# Tuning an antibody Fv against a UPF0175 family protein

The target is a UPF0175 family protein from a Chloroflexota bacterium, possibly a single domain of it: MTTDEVVLEVRLPRELALAMQTAGLEETALPDEMRKALAISLFRRGLFSIGKAAELAGVPLAEFMELLVENRVPVAEYSPEEVERDAATIERAER

The starting binder is an antibody Fv: VH: QVQLQQPGAELVKPGTSMKLSCKASGYNFTRGFMHWVKQRPGQGLEWIGMILIIFDVIKYNENFKSKATLTVDKSSSTAYMQFSSLTSEDSAVYYCVRKILGDDVDVGGEEYWGQGTTLTVSS VL: DIVLTQSPASLAVSLGQRATISCRASESVYDDGDNFMHWYQQKPGQPPKLLIFRASNLNSGIPVRFSGSGSRTDFTLTINPVEADDVATYYCHQSNESPRTFGSGTKLEIK

The site is mostly helical. In the starting model, VH CDR-H2 lies against a largely nonpolar patch that includes target V75, V83, A87 and I90, while CDR-H1 reaches A62 and E66. Near the target's C-terminus, acidic E91 and E94 face VH, and basic R92 and R95 face VL.

All structures and binding effects here come from computer modelling, with nothing measured in the laboratory. Numbering is sequential along each chain, not by an antibody scheme. Binder residues are marked VH or VL, and each mutant is built from and compared with the current lead, the best design so far.

## 1. VH R98K

What follows from exchanging one positive residue for another at the base of CDR-H3?

With VH R98K, the modelled interaction stays about the same. Neither side chain touches the target consistently, so there is probably little to gain or lose directly. Elsewhere, VH R31 stops packing against target E66 and VH F55 leaves target Y78, without evident cost. The starting design remains the current lead.

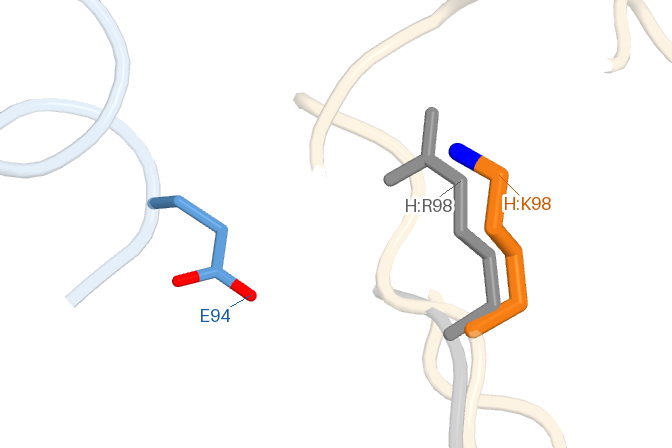
VH R98K near target E94, with the old side chain in gray, the new one in orange and target residues in blue. Here and below, any dashes link polar atoms that lie close in one sampled model; the text counts only contacts that most of the models share.

## 2. VH T30K

How does a longer, charged side chain fare at this CDR-H1 position?

VH T30K makes no appreciable difference to the modelled interaction. The threonine only grazes target M65 and V69, whereas the lysine rests against V69, presumably through its hydrocarbon stem. VH K99 also gains a salt bridge to target E94. These added contacts do not amount to a predicted advantage, and the substitution is dropped.

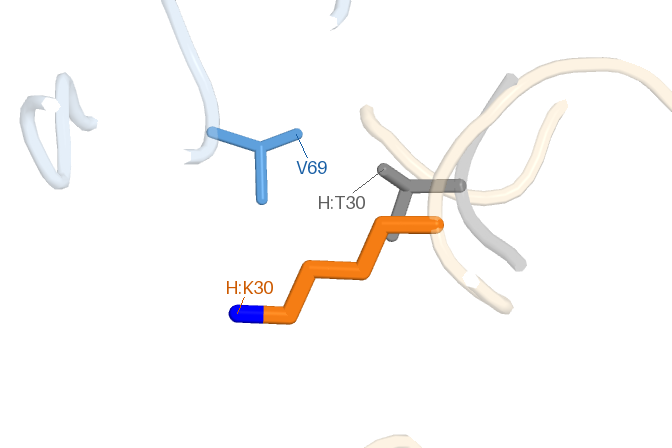
VH T30K beside target V69.

## 3. VH M50Y

What happens when tyrosine replaces the CDR-H2 methionine facing target E91?

VH M50Y strengthens the modelled interaction. Methionine merely packs against E91, while tyrosine both packs and forms a hydrogen bond. That chemistry suits a glutamate: the ring can cover its carbon stem while the hydroxyl meets its carboxylate.

Other contacts appear too. VH L101 reaches target I90, and salt bridges join VH K99 to target E94 and VL R100 to target E91, so the benefit may be shared around the site. This mutant becomes the current lead.

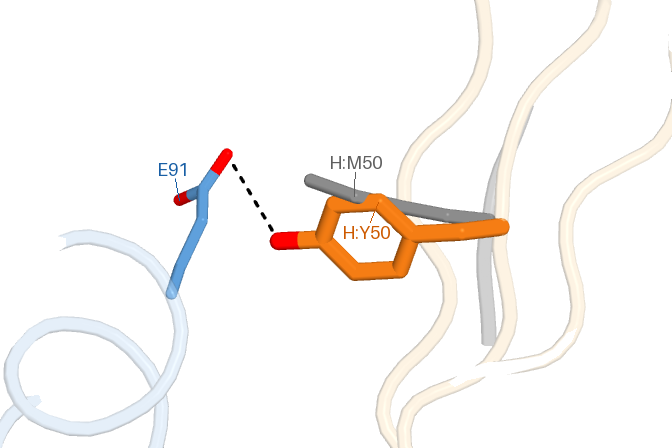
VH M50Y facing target E91.

## 4. VH F55M

Does it matter whether the side chain on the nonpolar patch is aromatic or flexible?

After VH F55M, the modelled interaction is essentially unchanged. The phenylalanine contacts target F43, I50, V75, Y78, V83, D86 and I90. Methionine gives up F43, I50 and Y78, keeps the rest and adds A87. A pliable hydrophobic chain apparently covers enough of the patch to stand in for the ring. The current lead keeps phenylalanine.

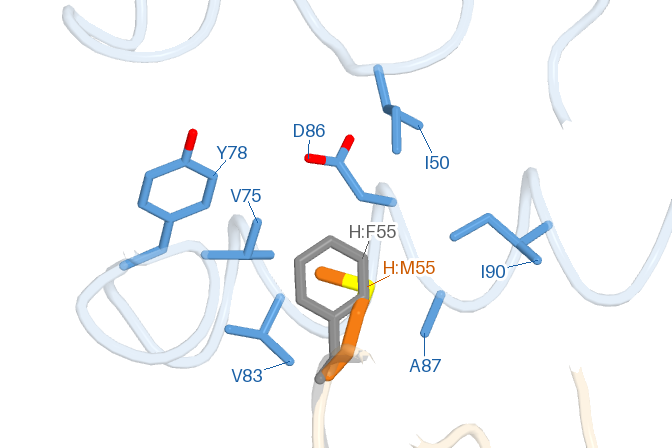
VH F55M among target I50, V75, Y78, V83, D86, A87 and I90.

## 5. VL F36Y

What does an added hydroxyl do on the CDR-L1 ring beside target R95?

The modelled interaction holds level with VL F36Y. Both rings pack against R95, as aromatic side chains often do with arginine, and the hydroxyl forms no hydrogen bond to the target in this model. The substitution is not carried forward.

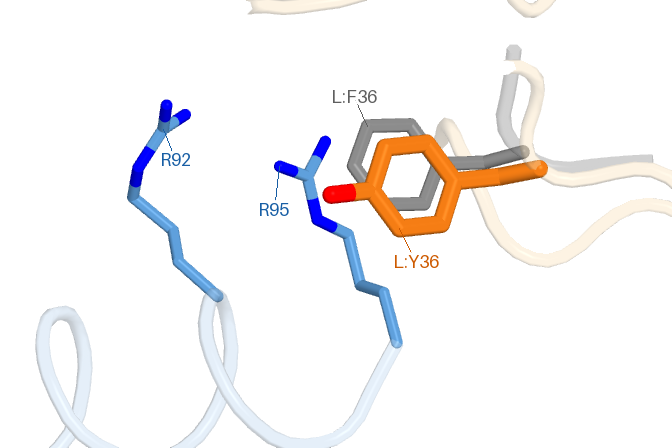
VL F36Y with target R92 and R95.

## 6. VH R31T

What is the effect of putting a small, neutral residue in place of a salt-bridging arginine in CDR-H1?

The modelled interaction gets stronger with VH R31T. Arginine packs against target A62 and pairs with E66. Threonine gives up those interactions and instead nestles against M65, E66 and V69, while neighbouring VH T30 also settles onto V69.

A short, branched side chain may let the loop sit more snugly on this helix, outweighing a salt bridge that water can compete for. The mutant takes over as the current lead.

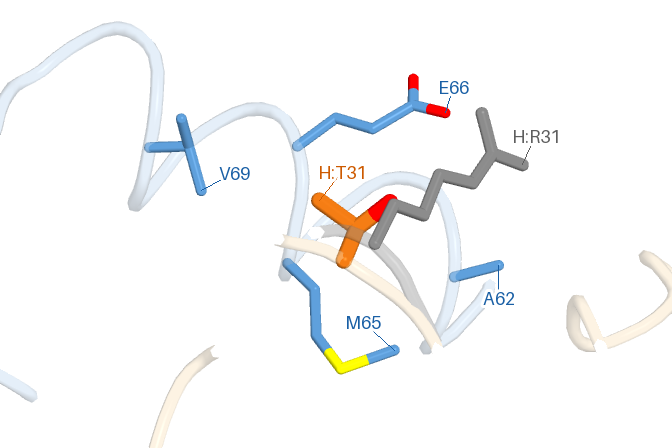
VH R31T alongside target A62, M65, E66 and V69.

## 7. VH F55M

With VH T31 in place, how does methionine compare at position 55?

VH F55M leaves the modelled interaction much as it was. Methionine retains target V75, D86 and I90 but loses the ring's contacts with F43, I50 and V83. The smaller footprint carries no clear penalty, which suggests that the retained contacts do much of this position's work. The current lead stands.

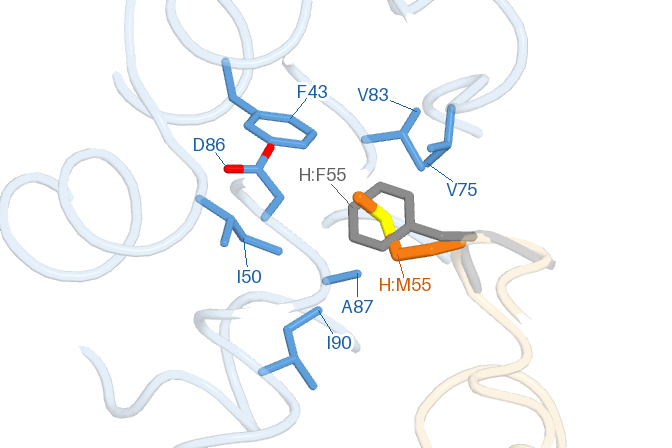
VH F55M with target F43, I50, V75, V83, D86, A87 and I90.

## 8. VL D31K

What does reversing a charge in CDR-L1 do?

VL D31K weakens the modelled interaction. Aspartate forms salt bridges with target R92 and R95. In the mutant those are gone, the Fv adopts a different pose, and the lysine lies against target R85.

A positive side chain would be repelled by the arginines that attract aspartate, which plausibly explains the shift. Because the whole pose changes, the loss cannot be assigned to any one contact. VL D31 is retained.

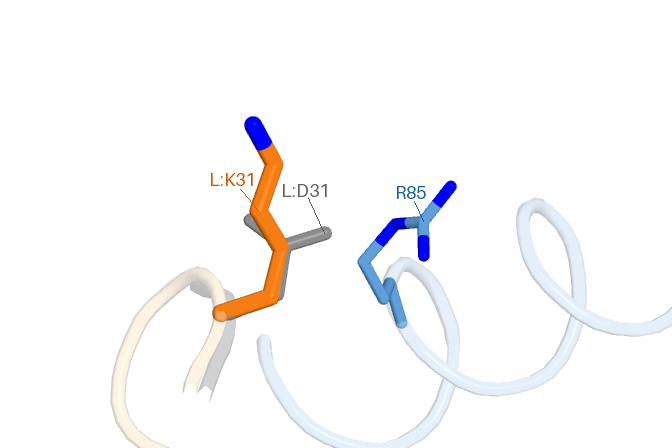
VL D31K near target R85, with the old binder laid onto the new pose.

## 9. VH K99Y

How does tyrosine compare with lysine where CDR-H3 meets target E94?

The modelled interaction becomes weaker with VH K99Y. Lysine packs against E94 and forms a salt bridge with it, whereas tyrosine only packs. VH H35 gains contact with E94, but VH L101 loses target L61 and I90, and VL S95 no longer packs against target R95.

The missing charge is a likely cause, and the bulky ring may also disturb its neighbours. The current lead keeps lysine.

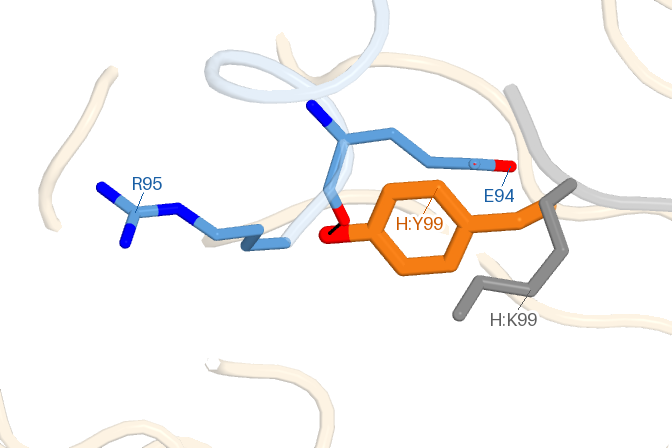
VH K99Y next to target E94 and R95.

## 10. VH K59R

What changes when a CDR-H2 lysine becomes arginine?

VH K59R yields a stronger modelled interaction. Lysine pairs with target E91 alone, while arginine bridges both E84 and E91. Its longer reach and broad guanidinium group seem well suited to glutamates lying along the same helix face.

VH F55 also picks up target A87. The gain comes despite losses elsewhere: VH T31 leaves target V69, VH L101 leaves target A62, and VL R100 no longer pairs with target E91. This mutant is now the current lead.

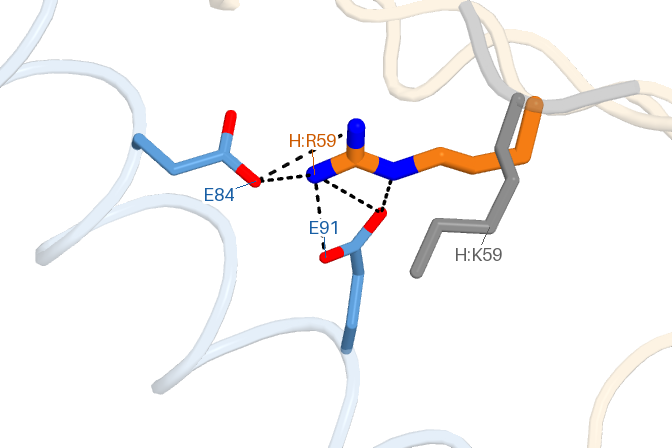
VH K59R facing target E84 and E91.

## 11. VH R59I

And if that position carries a branched hydrophobic residue?

With VH R59I, the modelled interaction weakens. The salt bridges to target E84 and E91 disappear, and isoleucine finds no lasting contact of its own. Among other shifts, VH Y50 loses its hydrogen bond to E91, and a restored salt bridge from VL R100 to E91 does not make up the deficit.

Together, lysine, arginine and isoleucine suggest that this position needs both positive charge and reach. Arginine stays.

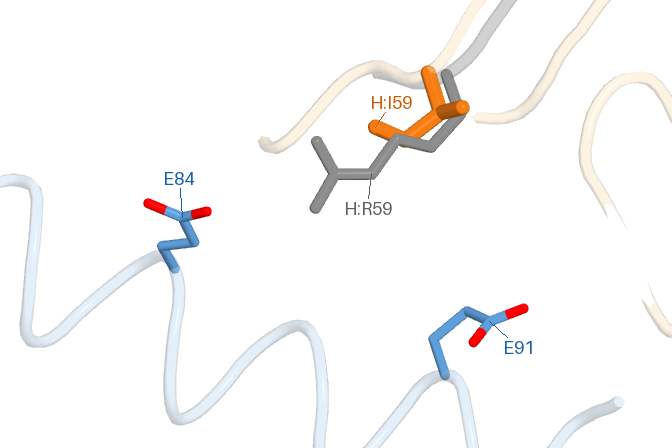
VH R59I with target E84 and E91.

## 12. VH F55M

How does methionine at position 55 behave now that VH R59 is present?

VH F55M has no clear effect on the modelled interaction. Both side chains touch target V75, V83, D86 and I90, and only phenylalanine reaches I50 and A87. Across these backgrounds, the patch appears to accept either hydrophobic shape. The current lead is unchanged.

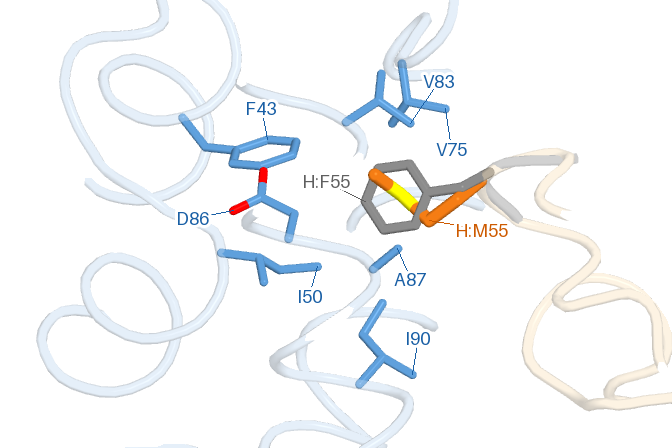
VH F55M surrounded by target F43, I50, V75, V83, D86, A87 and I90.

## 13. VH K99N

What does a short, neutral amide do opposite target E94?

VH K99N gives a weaker modelled interaction. Asparagine packs against E94 and hydrogen-bonds to it, but cannot supply lysine's salt bridge. Elsewhere, VH N28 loses its hydrogen bond and packing with target E66, while VH T31 regains target V69 and VH L101 regains target A62.

Tyrosine and asparagine differ greatly in size, yet both fall short, pointing to lost charge as the likely common cause. Lysine is kept.

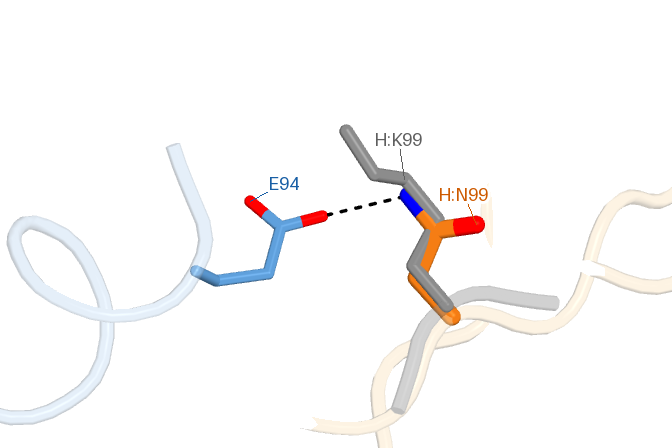
VH K99N opposite target E94.

## 14. VL F36Y

How does the CDR-L1 tyrosine fare in the lead containing VH T31 and R59?

The modelled interaction is about equal with and without VL F36Y. This time tyrosine adds a hydrogen bond to target R95 while preserving the ring's packing. VH N28, however, loses its hydrogen bond and packing with target E66. The changes may offset each other, or the new bond may simply be worth little. The substitution is set aside.

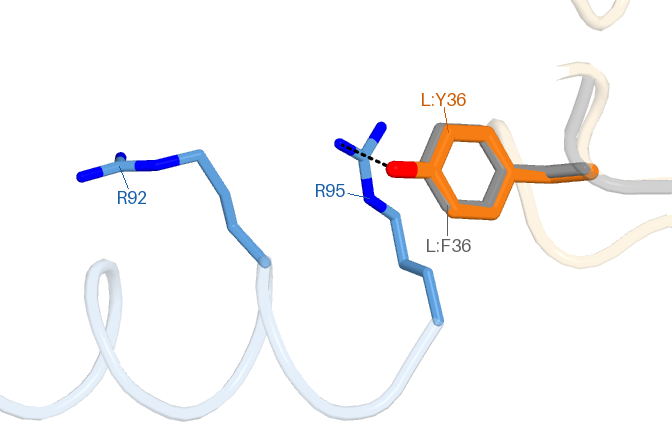
VL F36Y beside target R92 and R95.

## 15. VH F55M/V57T/D104S with VL F36Y

What happens when CDR-H2, CDR-H3 and CDR-L1 change together?

VH F55M/V57T/D104S with VL F36Y makes the modelled interaction stronger. VH M55 keeps the phenylalanine's contacts with target V75, V83, D86, A87 and I90, giving up I50. VH T57 packs against target A87 just as valine does, and neither aspartate nor serine at VH 104 has a steady target contact. VL Y36 packs against target R95 and adds a hydrogen bond.

Nearby, VH I54 gains target V75 and VH D56 gains target A76, while VH N28 stops packing against target E66. CDR-H2 may sit better, and removing a negative charge might help near this acidic surface. Still, no single substitution can take the credit: VH F55M and VL F36Y are each neutral alone, and the others are untested separately. The whole set is carried forward.

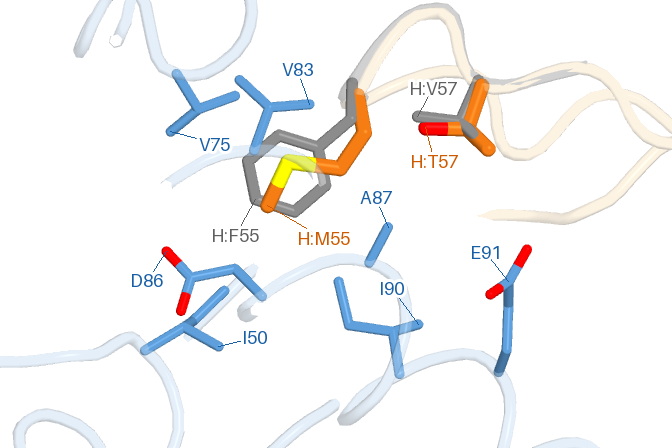
VH F55M/V57T with target I50, V75, V83, D86, A87, I90 and E91.

## What this target wants from a binder

The best design overall carries VH R31T/M50Y/F55M/V57T/K59R/D104S and VL F36Y. Its modelled interaction is far stronger than the starting design's, although the predicted interface is only moderately confident.

Its sequence is: VH: QVQLQQPGAELVKPGTSMKLSCKASGYNFTTGFMHWVKQRPGQGLEWIGYILIIMDTIRYNENFKSKATLTVDKSSSTAYMQFSSLTSEDSAVYYCVRKILGDSVDVGGEEYWGQGTTLTVSS VL: DIVLTQSPASLAVSLGQRATISCRASESVYDDGDNYMHWYQQKPGQPPKLLIFRASNLNSGIPVRFSGSGSRTDFTLTINPVEADDVATYYCHQSNESPRTFGSGTKLEIK

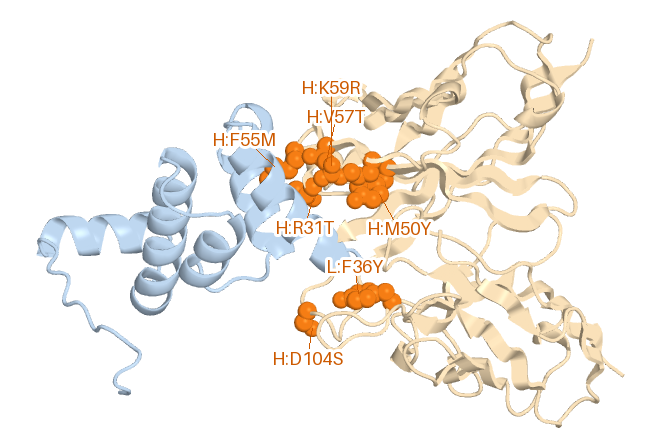
The whole final complex, with the target in pale blue, the binder in pale orange and side chains that differ from the start as orange spheres.

The predictions favor complementary charges along the target's C-terminal stretch: arginine at VH 59 for target E84 and E91, lysine at VH 99 for target E94, and aspartate at VL 31 for target R95. Tyrosine at VH 50 suits target E91 by combining packing with a hydrogen bond, while either phenylalanine or tyrosine at VL 36 can lie against target R95.

Elsewhere, the models favor close packing. Phenylalanine or methionine at VH 55 covers the patch around target V75, V83 and I90, and compact threonine at VH 31 does better than arginine against target M65 and E66. VH F33, L52 and L101 also pack against the target, though alternatives there are untested.

The predictions argue against neutral replacements at VH 59 or 99 and a positive charge at VL 31. They also caution against judging a substitution by added contacts alone, since a new contact can leave the modelled interaction unchanged.